A binder for this site on a DUF4440 domain-containing protein from Rhodobacterales has to satisfy two kinds of chemistry at once. The site has a greasy patch of methionines and aromatic rings, with charged and polar groups close by. Covering the patch means displacing water from those groups too, which is costly unless they get new partners.

The target sequence: MLYEKLKKAWDQADVDAYKALHHEDFTFTFHSTGRVMTRDDMTDQSMKGMMMTVKNTHQRCIYENDDILVEHAFSEFPSGDKEAVMMVSLKKDGLIWRTETGATPV

The starting nanobody (VHH): EVQLVESGGGLVQPGGSLTLSCAASGFTFIVYDFAWYRQAPGKKRELVAGVTTSGSTEYMDSVKGRFTISRDNAKNSVYLQMNSLRAEDTAVYYCAAQPMLFGSKIYWGQGTLVTVSS

Modelled complex:
Amino acid sequence: MLYEKLKKAWDQADVDAYKALHHEDFTFTFHSTGRVMTRDDMTDQSMKGMMMTVKNTHQRCIYENDDILVEHAFSEFPSGDKEAVMMVSLKKDGLIWRTETGATPV
Amino acid sequence: EVQLVESGGGLVQPGGSLTLSCAASGFTFIVYDFAWYRQAPGKKRELVAGVTTSGSTEYMDSVKGRFTISRDNAKNSVYLQMNSLRAEDTAVYYCAAQPMLFGSKIYWGQGTLVTVSS
């Protein structure tokens, strides 16, 4: 199960472990702008910054199988903004391949 | 308080150059992707150029080879170097920021006007 490995890597600020759980062709898409983030954008500095500054509470796995992972959390971003974030990830070769989010301001 | 403050706009002749700057504050700069958008009168706001946390860039087709986006993480600043300016580049240019991962909020600056005319 990738959920527990992803959560462990994030909570430990382990960028290498977190990045290794993503497919080399990984993308994350912001639907509001259409901007696409790739695995190469997960630099040590930026990812460690996210892991140290984004505060997740009530984090849970809604569903996971071999093809998909669905997560929910309340996230506080470095700006101080808080959102309820639903995250859906498709898997490829047992790795996170395509991630999308929906978020509600709280 | 998140703030994006653009500067460097002005009047320039066709073929000229300008450098736009965006000074960012109120958040952890290195975890945000940045972009320049522009909006001409009567038109939709459009993406001009973007830069990710890794320094990867993208450009709209009409500005490729003429415009360069960059970021300076030490100065919390984003730049747009605009060369070979054309009349159709006339617009208000906006700096925008969004988290590199997750979240949905986009932060916008107030804009800086670029006018390209003879």
């Amino acid at each position: 199960m990738l959920y527990e490995k992803l959560k462990k890597a994030w909570d430990q600020a382990d960028v290498d472990a977190y990045k290794a759980l993503h497919h080399e062709d990984f993308t994350f898409t912001f639907h509001s702008t259409g901007r696409v983030m790739t695995r190469d954008d997960m630099t040590d500095q930026s990812m460690k910054g996210m892991m140290m500054t984004v505060k997740n509470t009530h984090q849970r796995c809604i569903y996971e199988n071999d093809d998909i992972l669905v997560e929910h959390a309340f996230s506080e971003f470095p700006s101080g903004d808080k959102e309820a974030v639903m995250m859906v990830s498709l898997k490829k070769d047992g790795l996170i391949w395509r991630t999308e989010t929906g978020a509600t301001p709280v | 308080e998140v703030q994006l403050v653009e500067s460097g706009g002005g009047l320039v002749q066709p073929g000229g150059s300008l450098t736009l700057s965006c000074a960012a504050s109120g958040f952890t700069f290195i975890v945000y992707d940045f972009a320049w958008y522009r909006q001409a009168p009567g038109k939709k706001r459009e993406l001009v150029a973007g830069v990710t946390t890794s320094g990867s860039t993208e450009y709209m087709d009409s500005v490729k080879g003429r415009f360069t986006i960059s970021r300076d993480n030490a100065k919390n600043s984003v730049y747009l170097q605009m060369n070979s300016l054309r009349a159709e580049d006339t617009a208000v240019y906006y700096c925008a920021a969004q988290p590199m991962l997750f979240g949905s909020k986009i932060y916008w600056g107030q804009g800086t006007l670029v006018t390209v005319s003879s």

Numbering runs sequentially along each chain, with no antibody scheme. All structures and outcomes here were computed, so treat them as plausible predictions that have not been checked by measurement.

The first variant was S104->Q in CDR3, where serine hydrogen-bonded to target E83 through both side chain and backbone. According to the model, the swap likely enhanced binding. Glutamine kept the backbone bond, added a hydrogen bond to target T101 and lay against target A103, although binder D33 lost its salt bridge to target R35. The longer side chain probably reached partners that serine could not. This became the current lead.

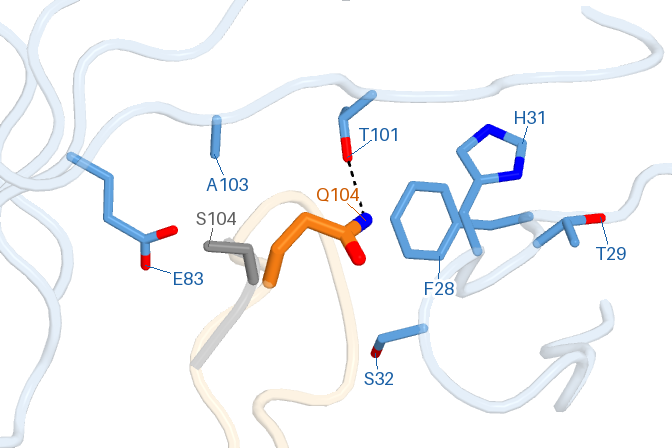
S104->Q near target E83, T101 and A103, with the old side chain in gray, the new one in orange and target residues in blue. Throughout, dashed lines are the polar contacts of just the one model drawn; the description keeps to bonds found in a majority of the models.

I30->W/S54->R changed a CDR1 residue resting on target Q45 and a CDR2 serine hydrogen-bonded to target D41. This form was predicted to grip far less tightly than the current lead. W30 only grazed target G49. R54 made a salt bridge with target D41, but binder T52 lost its hydrogen bond to that aspartate, so the new charge pair may have disrupted a better arrangement.

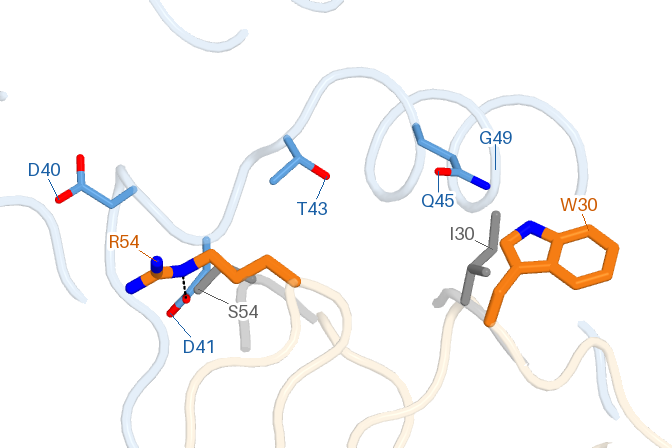
I30->W/S54->R with target D40, D41, Q45 and G49.

In F27->L/A35->R/F102->Y, the old F27 touched target S79, A35 skimmed target R35, and F102 sat among target W10, M50, F77 and M87. Modelled binding strength was far below the current lead's. Y102 gained a hydrogen bond to target Y18, but L27 had no stable contact, and the binder's new arginine lay beside target R35. Charge repulsion was a plausible cause, though the swaps were not separated.

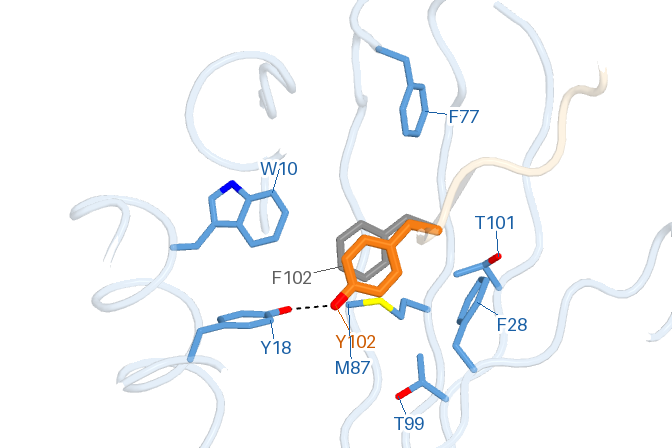
F102->Y among target W10, Y18, F28 and M87.

S54->K/E58->Y/L101->E replaced the serine at target D41, a CDR2 glutamate paired with target R35, and a CDR3 leucine nestled against target F28, M37 and M47. The predicted effect was strongly unfavorable. The model could not place this binder reliably, so there were no new contacts to interpret. On general grounds, a carboxylate would be expensive to bury in the leucine's nonpolar surroundings.

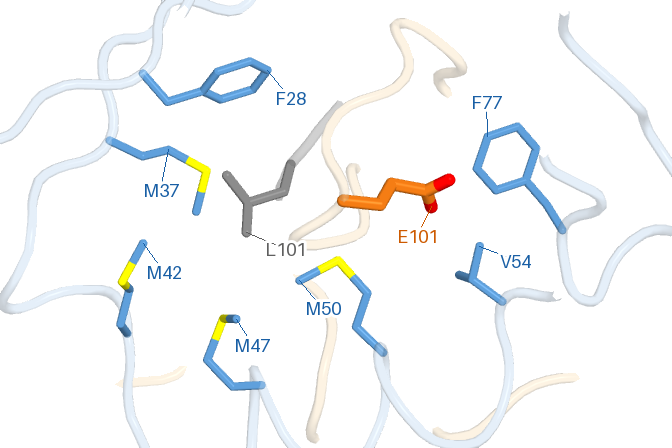
L101->E with target F28, M37 and M47.

T52->Y/K105->R altered a CDR2 threonine hydrogen-bonded to target D41 and a CDR3 lysine salt-bridged to target D81. The model suggested that the pair diminished binding. R105 preserved the salt bridge, whereas Y52 left D41 and leaned on target R35. That made the lost threonine contact the likelier explanation.

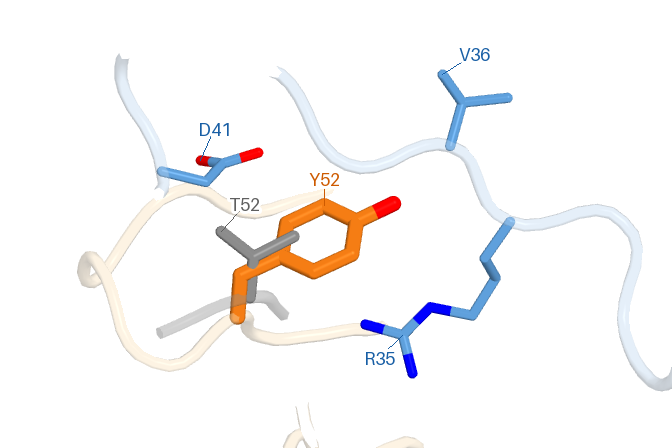
T52->Y near target R35, V36 and D41.

I106->W changed a CDR3 residue in light contact with target S32 and T33. The tryptophan form was expected to hold the target much less tightly. Yet it hydrogen-bonded to target S32 and pressed against T33 and R35. Elsewhere, binder F34 lost its backbone bond to target R35, and binder F102 came away from target M50. The large ring may have won its contacts by unsettling the surrounding fit.

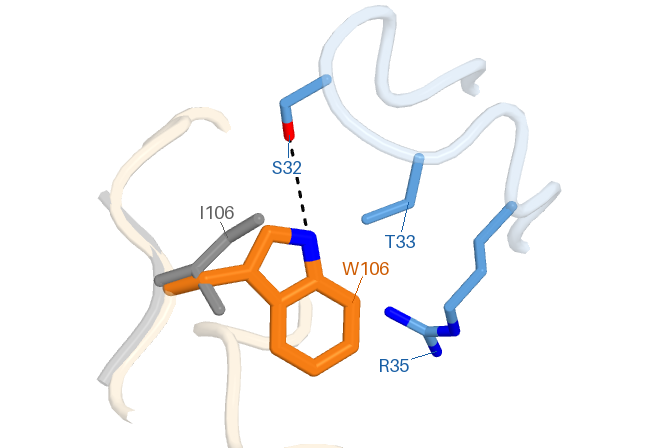
I106->W beside target S32, T33 and R35.

F34->D/G50->A involved two binder residues near target R35: F34 bonded to it through the backbone, and G50 just brushed it. Computed binding came out weaker than for the current lead. A50 settled against the arginine and binder D33 regained its salt bridge there, but D34 had no lasting contact and binder E58 lost its own bridge. Position 34 usually faces into a nanobody's core, so aspartate may also have disturbed the support for CDR1.

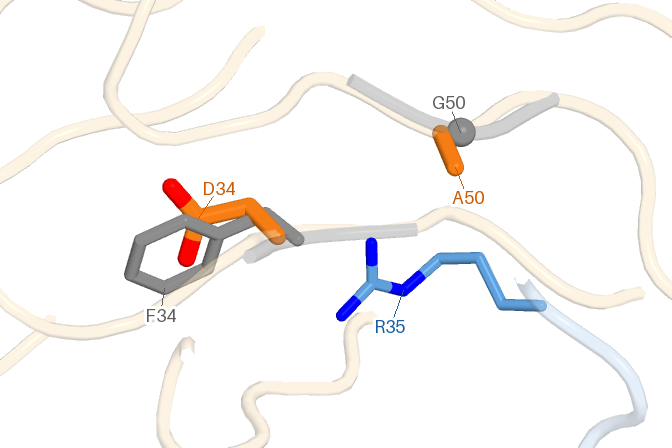
F34->D/G50->A with target R35.

I30->S/Y32->M/D33->W reworked CDR1, where I30 touched target Q45, Y32 lay on target P78, and D33 made only glancing contact with target F30 and R35. The prediction was favorable, and this variant became the current lead. S30 still touched Q45, M32 had no consistent partner, and W33 rested against target T33 and R35. That arginine gained hydrogen bonds to binder Q98 and the P99 backbone while losing its links to binder F34 and E58. Better packing at position 33 was a reasonable explanation, though not one tested alone.

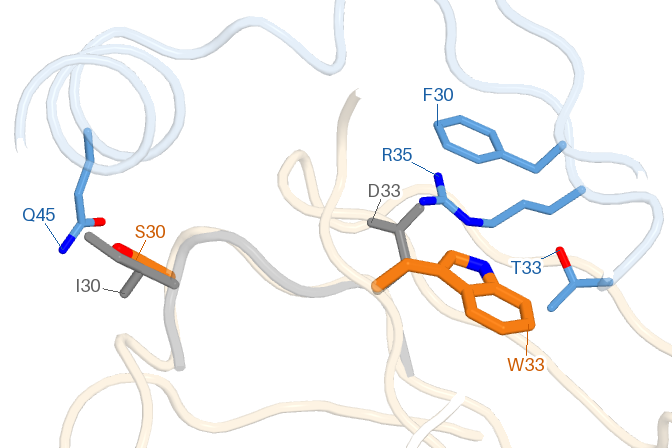
I30->S/D33->W near target F30, T33, R35 and Q45.

E58->D shortened a side chain that had no stable target contact in the current lead. By the model's account, it likely diminished binding a great deal. D58 formed a salt bridge with target R35, but binder W33 shifted from target T33 toward F30, V36 and M37, and binder Q98 lost its hydrogen bonds to target T33 and R35. Engaging the arginine with a shorter acid probably cost more in rearrangement than it returned.

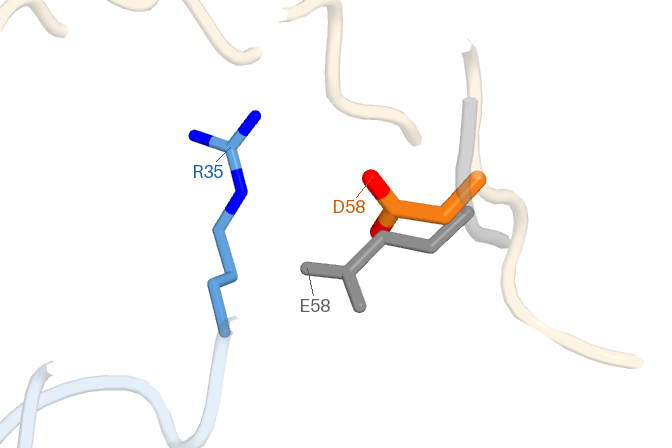
E58->D with target R35.

S30->I/W33->M restored isoleucine beside target Q45 and replaced the ring lying on target T33 and R35. This form was predicted to grip more tightly, and it took over as the current lead. I30 kept the Q45 contact, and M33 fitted against target F30 and R35. The arginine traded its bonds to binder Q98 and P99 for bonds to the backbones of binder F34 and V51 and a salt bridge with E58. A flexible, nonpolar side chain may have supplied packing while leaving the arginine room to reach these partners.

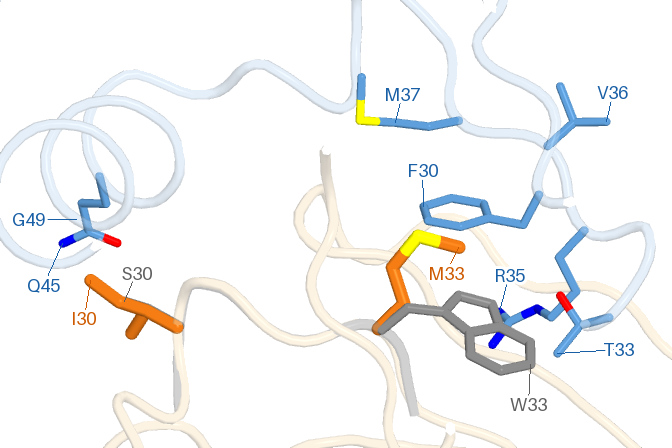
S30->I/W33->M near target F30, R35 and Q45.

In T28->I/M100->P/Q104->S, the old T28 lightly touched target T53 and P78, and M100 lay among target M37, S46, M47 and M50. Q104 by now hydrogen-bonded to target H31, S32, E83 and T101. Predicted affinity fell far below that of the current lead. I28 only skimmed T53, P100 lost S46 and M47, and S104 bonded only to E83. Binder P99 and F102 also lost contacts, suggesting that the proline, the shorter residue at 104, or both had loosened CDR3.

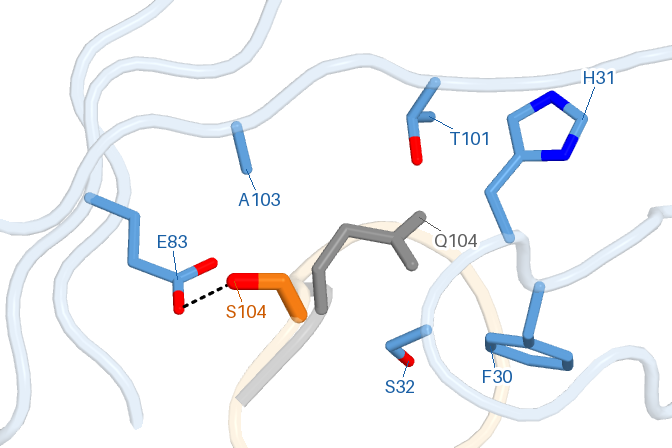
Q104->S with target H31, S32, E83 and T101.

A35->W/Q104->T changed the alanine at the edge of target R35 along with that same well-connected glutamine. The computed effect was strongly unfavorable. T104 reached target E83 and A103 but not H31, S32 or T101. Binder W35 pressed on target R35, which lost its contacts with binder M33, F34 and V51. Crowding at the arginine and lost reach at 104 could each have contributed.

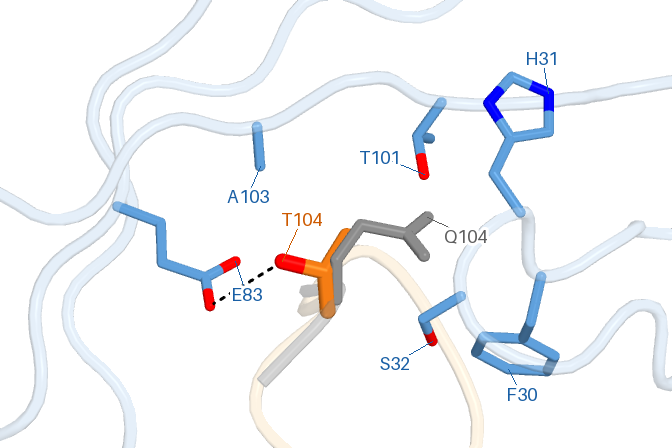
Q104->T with target S32, E83, T101 and A103.

V31->L/F102->W enlarged a valine on target G49 and M50 and a phenylalanine on target W10, M50 and M87. The model indicated that this likely reduced binding. L31 added target S46, W102 exchanged target M50 for F28, and neighboring binder L101 lost target M37. The extra bulk may have nudged CDR3 out of place, though the contacts gave no clear cause.

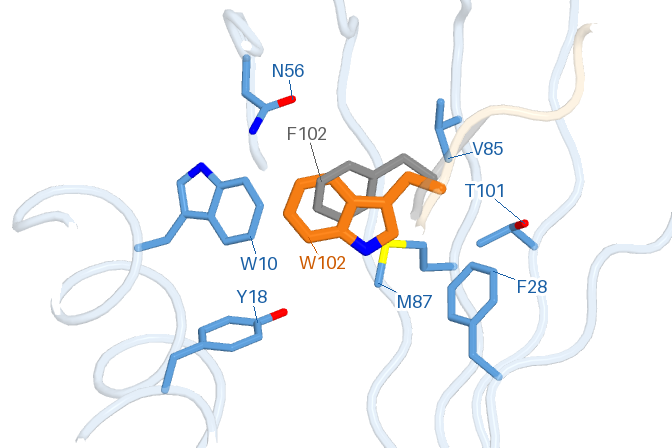
F102->W among target W10, F28 and M87.

S54->E changed only the serine hydrogen-bonded to target D41. The glutamate form was modelled as holding on less tightly. It touched target D40, D41 and T43, but the hydrogen bond was gone and its negative charge sat close to D41. Replacing a donor with a repelling group probably explained the drop.

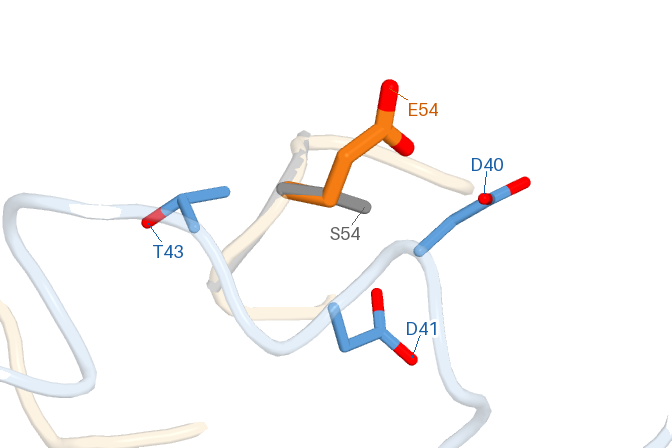
S54->E beside target D40, D41 and T43.

G26->L/S54->G/E58->R replaced a glycine at the fringe of target P78 and S79, the serine at target D41, and the glutamate paired with target R35. Binding in the model seemed far weaker than for the current lead. L26 found no steady partner, G54 only brushed the D41 region, and R58 merely grazed target G34. Losing both the hydrogen bond and the salt bridge from CDR2 was the likely reason.

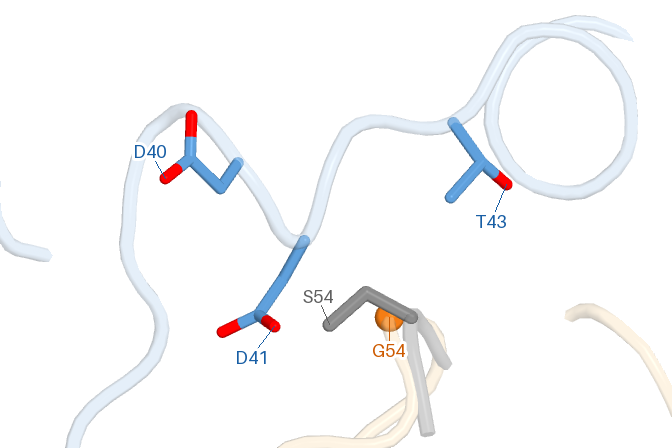
S54->G beside target D40, D41 and T43.

In V51->D/M100->W/L101->W, the old V51 bonded through its backbone to target R35, while M100 and L101 together covered target F28, M37, S46, M47 and M50. The prediction was unfavorable. D51 kept the backbone bond, and W100 kept methionine's contacts while adding target M42. W101, however, moved to target W10, M50, V54 and F77, and binder F102 lost M50. That ring may have intruded on its neighbor's space, or the new charge at the usually buried position 51 may have been costly.

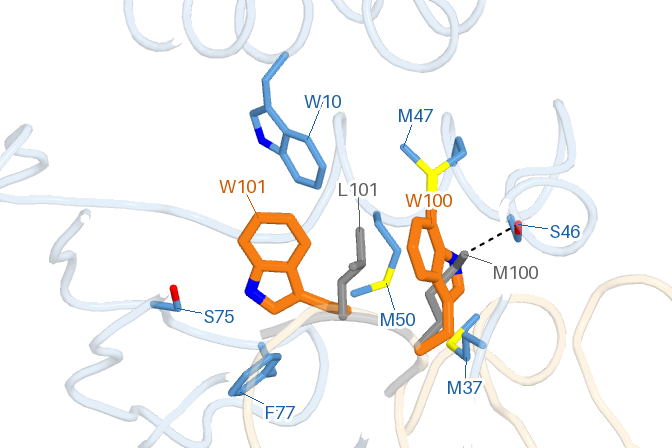
M100->W/L101->W among target W10, M37, M47, M50 and F77.

The best design overall was the one produced by S30->I/W33->M. It differed from the start by Y32->M/D33->M/S104->Q and was predicted to bind far better, with a confidently modelled interface.

Its sequence: EVQLVESGGGLVQPGGSLTLSCAASGFTFIVMMFAWYRQAPGKKRELVAGVTTSGSTEYMDSVKGRFTISRDNAKNSVYLQMNSLRAEDTAVYYCAAQPMLFGQKIYWGQGTLVTVSS

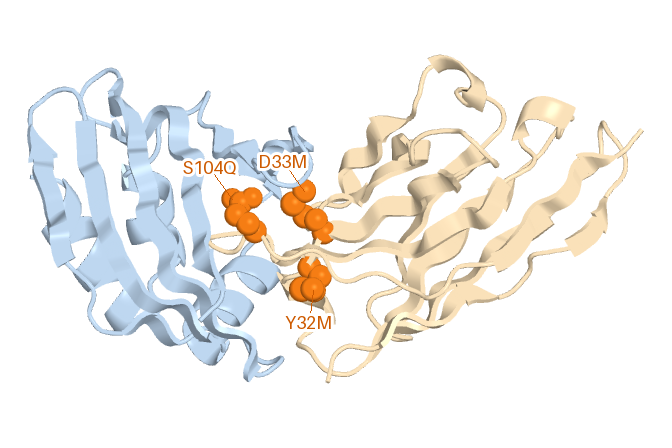
The whole final complex, with the target in pale blue, the binder in pale orange and the side chains that differ from the start as orange spheres.

For this target, the predictions favored a CDR3 that laid nonpolar side chains on the methionine and aromatic patch, using P99, M100, L101 and F102. Around them, binder Q98 hydrogen-bonded to target S32 and T33, while K105 and Y107 engaged target D81. Glutamine at binder position 104, long enough to reach target T101, was the only improvement isolated by a single swap.

Target R35 was best served by a flexible, nonpolar residue at binder position 33, access to the binder backbone at 34 and 51, a small residue at 35, and glutamate rather than aspartate at 58. The case for M33 came from combined swaps, and M32 may simply have been a passenger. Target D41 was best matched by the small hydroxyl side chains of binder T52 and S54.

The predictions argued most directly against an acid at binder position 54, a shortened acid at 58 and tryptophan at 106. Combined swaps also cautioned against positive charge beside target R35, charge at 101, proline at 100, and larger rings at 35, 52 or 100 to 102. Several of those variants gained contacts and still ranked lower, so check what any new contact displaces.